User: A tryptophan lies among the helices that form this site on a STAS/SEC14 domain-containing protein from Hymenobacter. How does a 67-residue minibinder meet it?

Target: MSTPTSALLLHNMAGQVIADPAGFLRLNWSTHARTFGETCAMFTTAAAALQRYGWERILVNQLSMRPFTPQEQQWISTVWLPYAVKESHYRFGAVVVASNLLTRLATSYITTSTPELPLRYRSFDREETAISWLLMQSS

Starting binder: MNEFNEEKKRLFSEFLQMVYDSEKKHGRHDDKKLKEAFEYRKKKISEAKSRRELFRFFEEFVKFLSQ

In silico complex, binder last:
């Protein structure tokens, strides 16, 4: 019997978008410098994948991530996040946070700028606890 | 479709410009091909009839950059 495997949906300098057979997407952010377009590609790929698979869950790994720039923060909060929630049915986000304060603050700005969206978003120190929480969520 | 969404068209055009400027600065694409792809999507965004079309045309430009 074969075991379901993850599918790589995008790999660029910003990171990877992976479909996990447990029914959620993984956004793994790299340590490398990235362009604004590469950041946008990570997110647009994720939104398209949620819609295609009928999924509601994203695990975001920011452990090695360079902080979101103000430009990225604005685009994510005003364009991508409303679209993902409303059109791709994004509902549950778990973030494995970097120890880097600037990365945590940039991420916090995005989530606090959109309090009216029906999105549950929570930060974790470890991937295993993030996945456990993510899989326990239901609409 | 009367008074709303002109602000959204402007917002998407501004972000499309930001993506273009970032890619031009990094020099990863042929300048002419990049400008042609950008101008095409800028026009499509200005002609868009829905929020889904706005996002789709933006996404198409971003996808072009991955090629």
């Amino acid at each position: 019997m074969s075991t379901p495997t993850s599918a790589l949906l995008l790999h660029n300098m910003a990171g990877q978008v992976i479909a996990d057979p447990a029914g959620f997407l993984r956004l793994n952010w790299s340590t490398h410098a990235r362009t604004f377009g590469e950041t946008c590609a990570m997110f647009t790929t994720a939104a398209a994948a949620l819609q295609r698979y009928g999924w509601e869950r994203i695990l975001v790994n920011q452990l090695s991530m360079r902080p979101f720039t103000p430009q990225e923060q604005q685009w994510i909060s005003t364009v991508w996040l409303p679209y993902a929630v409303k059109e791709s049915h994004y509902r549950f986000g778990a973030v494995v946070v970097a120890s880097n304060l600037l990365t945590r603050l940039a991420t916090s700005y995005i989530t606090t700028s959109t309090p009216e969206l029906p999105l549950r978003y929570r930060s974790f120190d470890r991937e295993e606890t993030a996945i456990s929480w993510l899989l326990m969520q239901s609409s | 479709m009367n008074e709303f969404n002109e602000e959204k068209k402007r917002l998407f055009s501004e972000f499309l410009q930001m993506v273009y400027d970032s890619e031009k600065k990094h020099g990863r694409h042929d300048d002419k091909k990049l400008k042609e792809a950008f101008e095409y999507r800028k026009k499509k965004i200005s002609e868009a009839k829905s929020r889904r079309e706005l996002f789709r045309f933006f996404e198409e430009f971003v996808k072009f950059l991955s090629q």

Model: That is the target's W75, met by the binder's F15 from helix 1 and F58 from helix 3. Nearby target residues F36, V79, W80 and Y83 extend the nonpolar surface. All structures here are computed, so every effect on binding is a prediction, not a measurement.

User: What happens with F12Q, V19S and F58L together?

Model: The candidate is far less likely to bind, by the model. Originally, helix 1's F12 and V19 touch the target's V79 and F36, while F58 meets C40 and W75. Now no reliable placement emerges. Lost nonpolar contact may be responsible, but the changes cannot be separated.

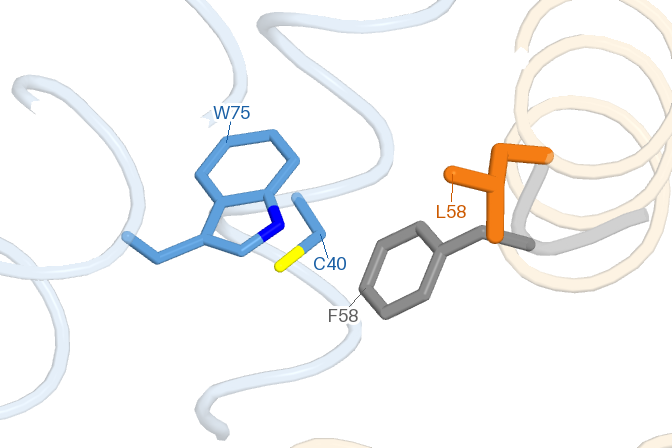
F58L, overlaid on the earlier pose beside the target's C40 and W75, with the old side chain gray, the new orange and target residues blue. In every panel, a dashed line is a polar contact in that particular model; only those that persist from model to model count as bonds in the text.

User: And E59Y alone, in helix 3?

Model: The calculation strongly disfavors it. The glutamate rests against the target's T44, whereas tyrosine leaves the binder's position uncertain. Perhaps the ring needs more room than is available.

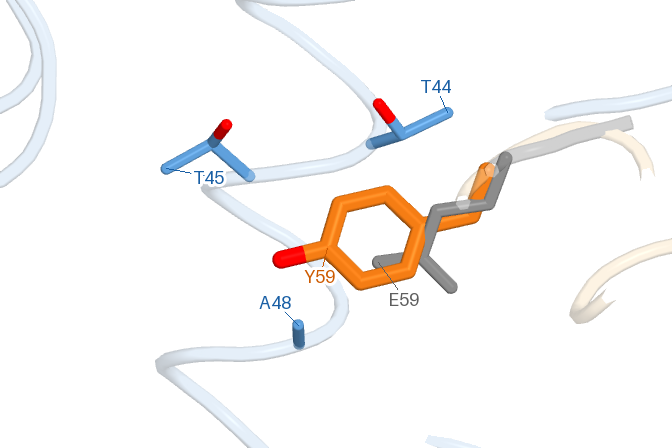
E59Y near the target's T44, T45 and A48.

User: What about V62I, also in helix 3?

Model: This is expected to help, and it becomes the running best. Isoleucine keeps valine's contacts with the target's C40 and A41, and its extra carbon may fill the space over these small residues better. The binder's E59 meanwhile eases away from T44.

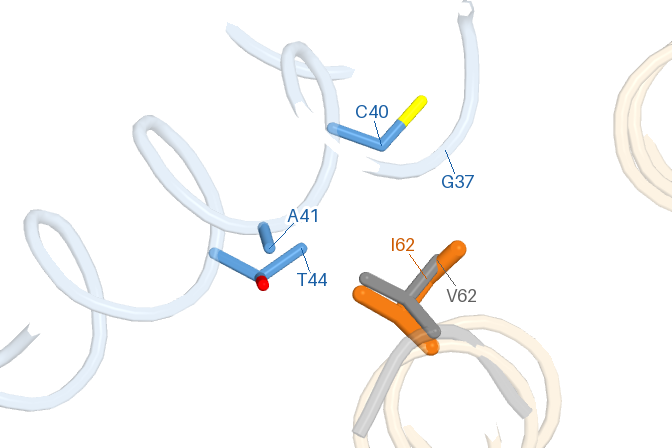
V62I beside the target's G37, C40, A41 and T44.

User: How does L65G fare on that background?

Model: It is expected to hurt badly. Leucine only grazes the target's G37; glycine makes no lasting contact, though the binder's E59 returns to T44. That small loss hardly explains the result. Glycine may destabilize the end of helix 3.

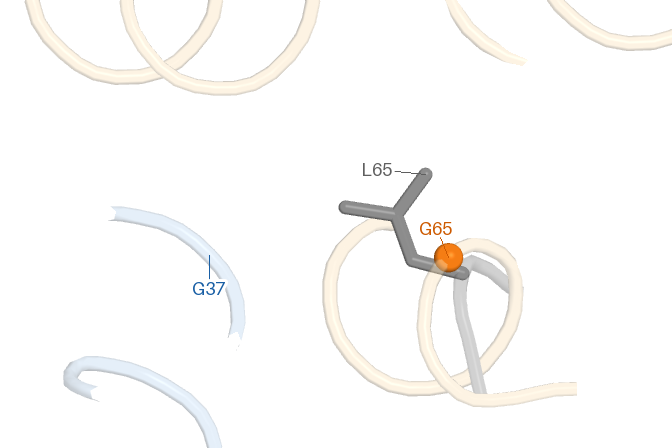
L65G near the target's G37.

User: What does E59L do?

Model: Binding becomes much less likely, by the model. In the running best, E59 just brushes the target's T44 and A48. With leucine the complex cannot be placed reliably, suggesting that a branched nonpolar group fits poorly here.

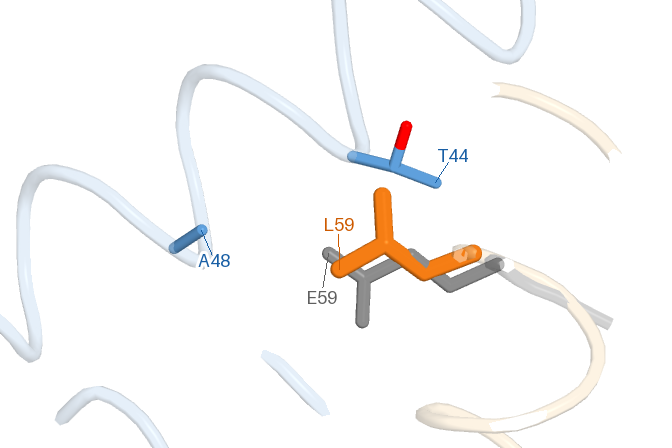
E59L beside the target's T44 and A48.

User: Suppose F15L, H26N and F55I come together?

Model: The set is heavily disfavored by the calculation. In helix 1, F15 lies against the target's F36, Q74, W75 and V79, and H26 against T35. Helix 3's F55 covers T44, V79, W80 and Y83. No dependable arrangement remains, plausibly because smaller side chains cannot replace those rings, though no single change is isolated.

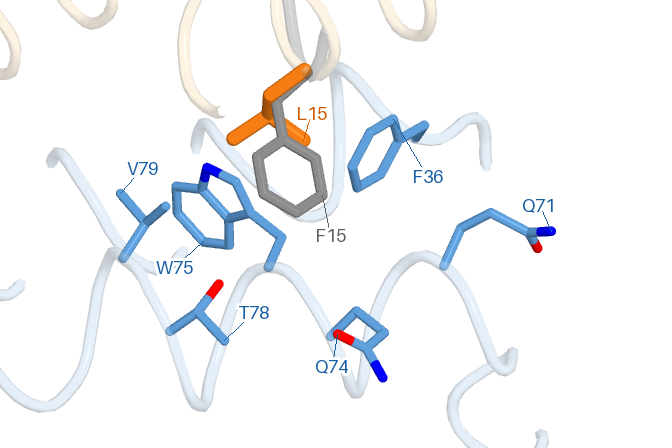
F15L, overlaid on the earlier pose, among the target's F36, Q74, W75 and V79.

User: And E59Y, now with I62 present?

Model: Again it is expected to hurt greatly. Glutamate's light touch on the target's T44 and A48 gives way to an unresolved complex, consistent with crowding on either background.

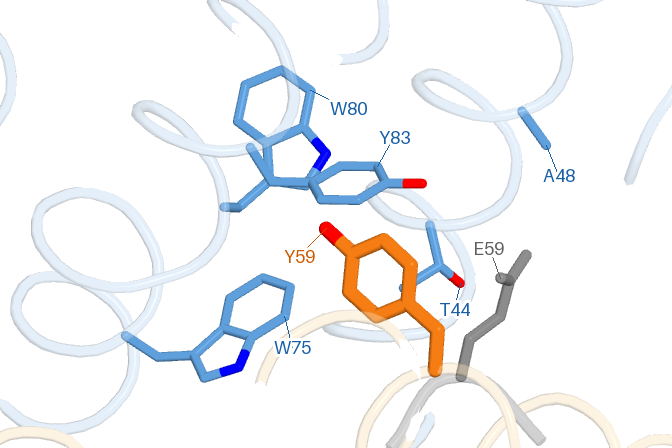
E59Y with the target's T44, A48, W75, W80 and Y83.

User: What about M1S, at the binder's tip?

Model: The calculation favors it, so S1 joins I62 in the running best. Neither methionine nor serine holds a steady target contact. The binder's E59 regains T44, but the contacts offer no clear explanation.

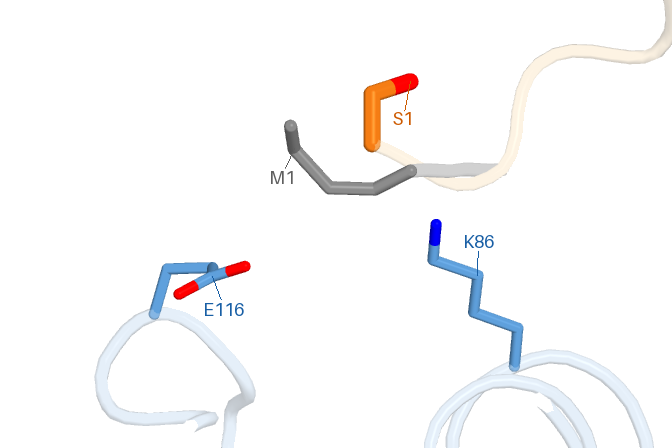
M1S with the target's K86 and E116.

User: How do R51L, F55Y and F58L play out in helix 3?

Model: Together they make binding far less likely, by the model. Position 51 loses a salt bridge to the target's E87. Y55 keeps T44, W80 and Y83 but loses V79. L58 gives up C40 and only skims W75 and V79. Looser nonpolar packing is a possible cause, with each change's share unknown.

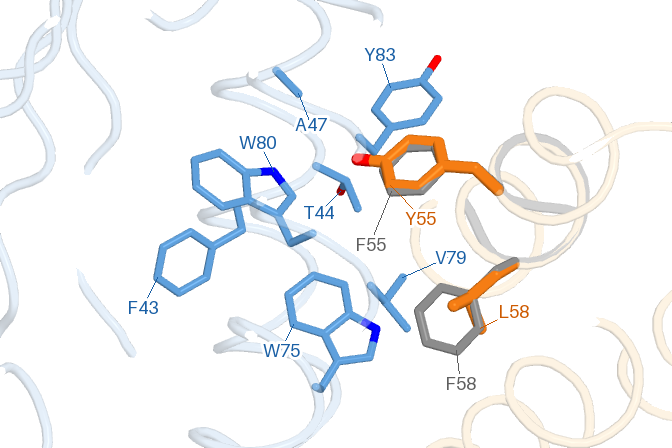
F55Y and F58L among the target's T44, W75, V79, W80 and Y83.

User: And F12V alone?

Model: It is expected to hurt substantially. Valine still touches the target's V79, and the binder's K8 gains a hydrogen bond to the backbone of T78, so the contacts do not account for this. The larger ring may cover V79 better or support helix 1.

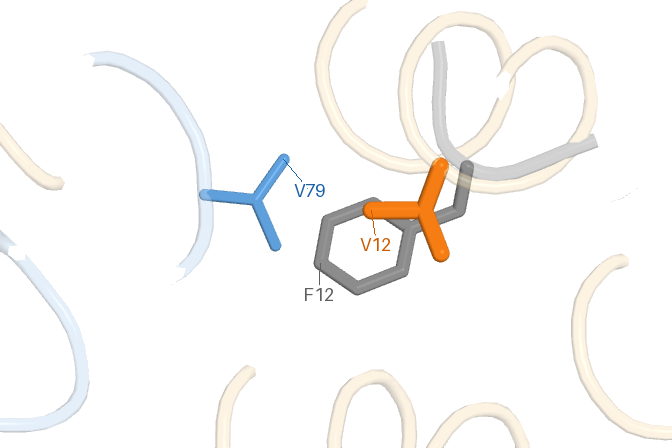
F12V against the target's V79.

User: What follows from E23V, further along helix 1?

Model: The calculation disfavors this sharply. Glutamate hydrogen-bonds to the target's loop residue T35, which valine's side chain cannot do, and the binder's placement turns uncertain. That bond may help position the helix.

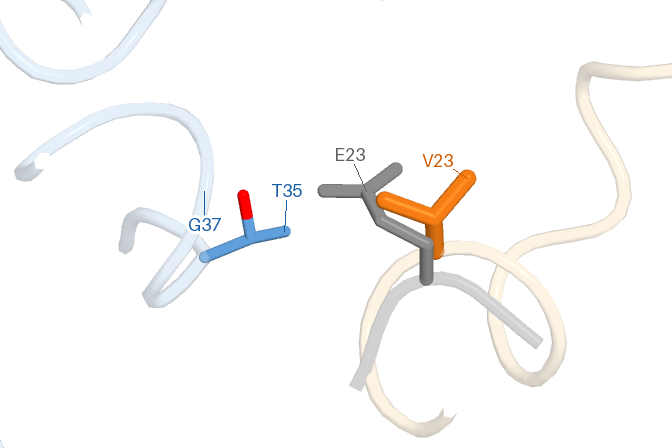
E23V near the target's T35 and G37.

User: What of R28H, F55T and E59S?

Model: This candidate is much less likely to bind, by the model. Beforehand, the binder's loop residue R28 forms a salt bridge with the target's E38, F55 spans its nonpolar patch, and E59 touches T44. Afterward no trustworthy complex appears. Losing the charge or the ring could each contribute.

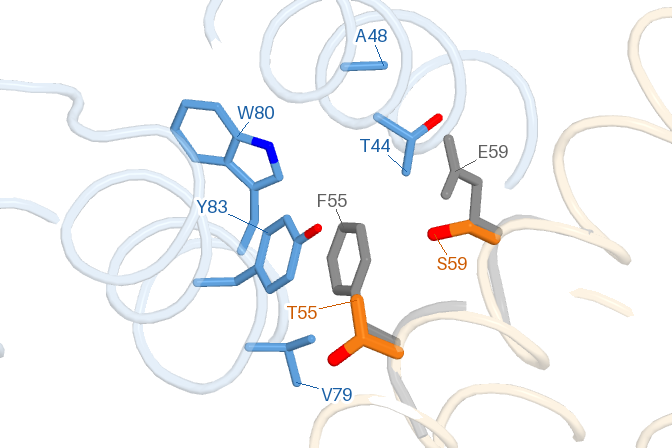
F55T and E59S beside the target's T44, V79, W80 and Y83.

User: And S22E, R51V and E59A?

Model: They are expected to help, and all carry into the running best. In helix 1, S22 only brushes the target's T35 and F36; the longer E22 settles against both and hydrogen-bonds to F36's backbone. V51 trades the E87 salt bridge for a faint touch on Y83. A59 keeps T44, and the binder's F55 adds A47. The new bond and the compact alanine are plausible contributors, but neither is tested alone.

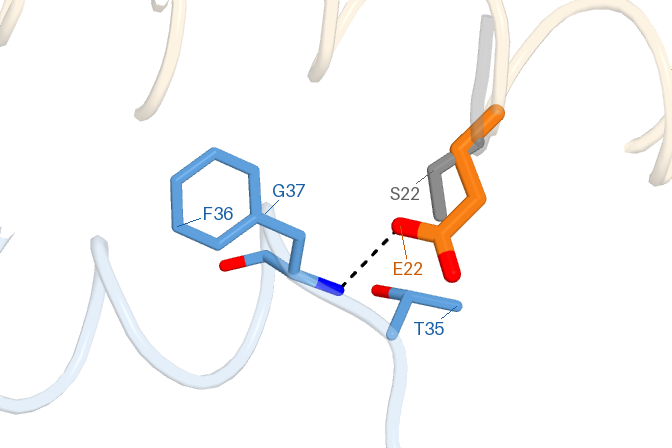
S22E beside the target's T35, F36 and G37.

User: From there, what about F15M, E22V and A59L?

Model: The combination is strongly disfavored by the calculation. It removes the ring beside the target's W75, the hydrogen bond to F36's backbone and the small side chain at T44, leaving no reliable placement. Leucine at 59 fares poorly alone too, so the other changes cannot be judged separately.

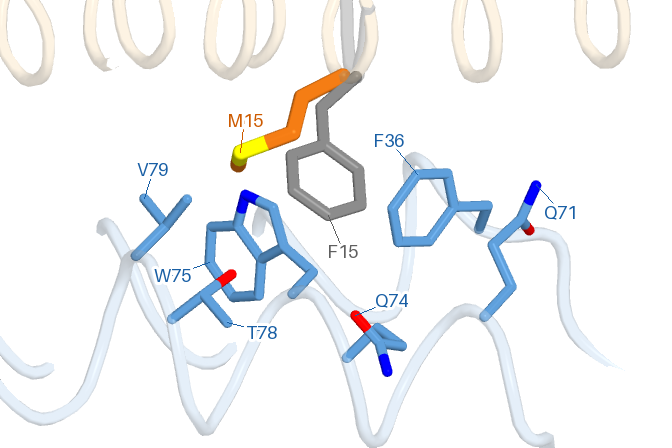
F15M, overlaid on the earlier pose, among the target's F36, Q74, W75 and V79.

User: How about V19Y?

Model: Binding is far less likely, by the model. Valine sits against the target's F36, while with tyrosine the complex is unresolved. The ring is probably too bulky for this spot.

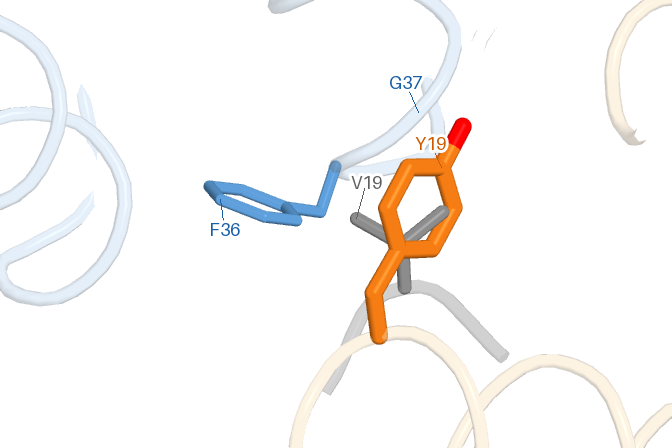
V19Y near the target's F36 and G37.

User: And R52H, in helix 3?

Model: It is expected to make little difference, and the running best keeps R52. Arginine lies along the target's E87 and forms a salt bridge with it; histidine merely grazes Y83 and E87. The bridge therefore seems dispensable.

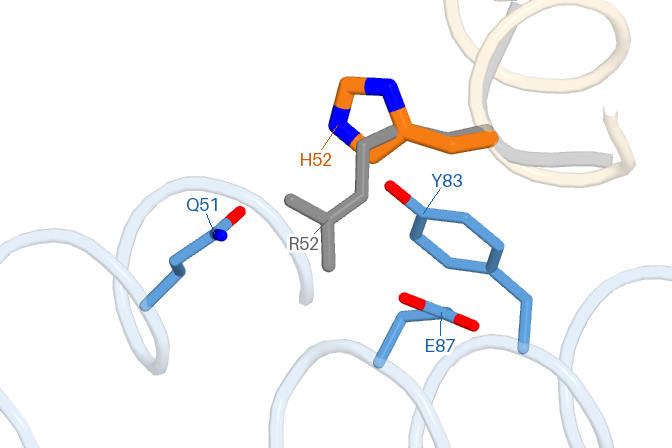
R52H with the target's Q51, Y83 and E87.

User: What does F15D do by itself?

Model: The calculation disfavors it. Aspartate keeps the target's W75 but loses F36, Q74 and V79. The binder's L11 and F55 also leave V79, although V19 gains G37. A short, charged side chain probably suits this largely nonpolar surface poorly.

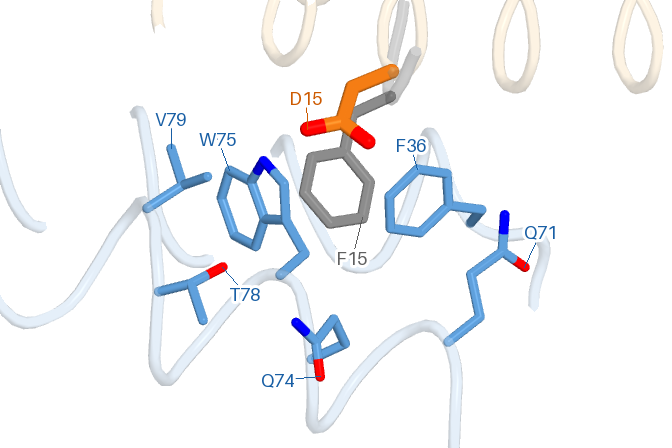
F15D among the target's F36, Q74, W75 and V79.

User: Which design comes out best overall?

Model: The one carrying M1S, S22E, R51V, E59A and V62I. By the model it is far more likely to bind than the start, and its interface is predicted with confidence.

Final binder: SNEFNEEKKRLFSEFLQMVYDEEKKHGRHDDKKLKEAFEYRKKKISEAKSVRELFRFFAEFIKFLSQ

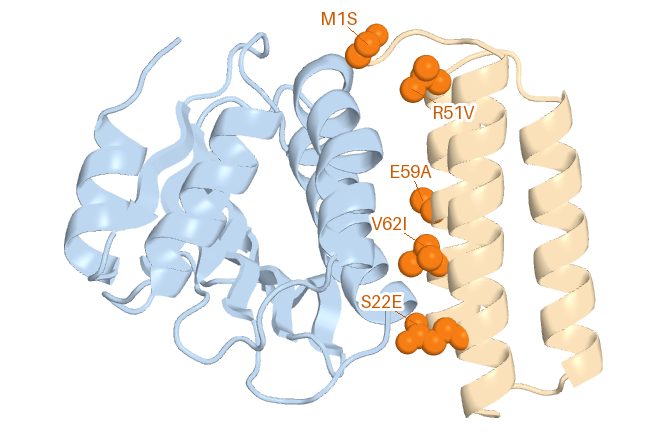
The final complex, with the target pale blue, the binder pale orange and side chains that differ from the start as orange spheres.

User: So what does this target want from a binder?

Model: The predictions favor a nonpolar core over the target's F36, W75, V79, W80 and Y83. Single changes support phenylalanine at binder positions 12 and 15; for F55 and F58, the evidence comes from contacts and combined changes. They also favor compact valine at 19, isoleucine at 62 over the target's C40 and A41, and leucine over glycine at 65.

Near the target's T35 and F36, they favor hydrogen bonding from the binder's E23 and probably E22. Alanine at 59 appears to suit the target's T44. Salt bridges to its E87 look optional, while the one between binder R28 and target E38 is never tested alone.

The calculations argue against tyrosine at 19, tyrosine or leucine at 59, valine at 23, a charge like aspartate's at 15, and shrinking the core rings.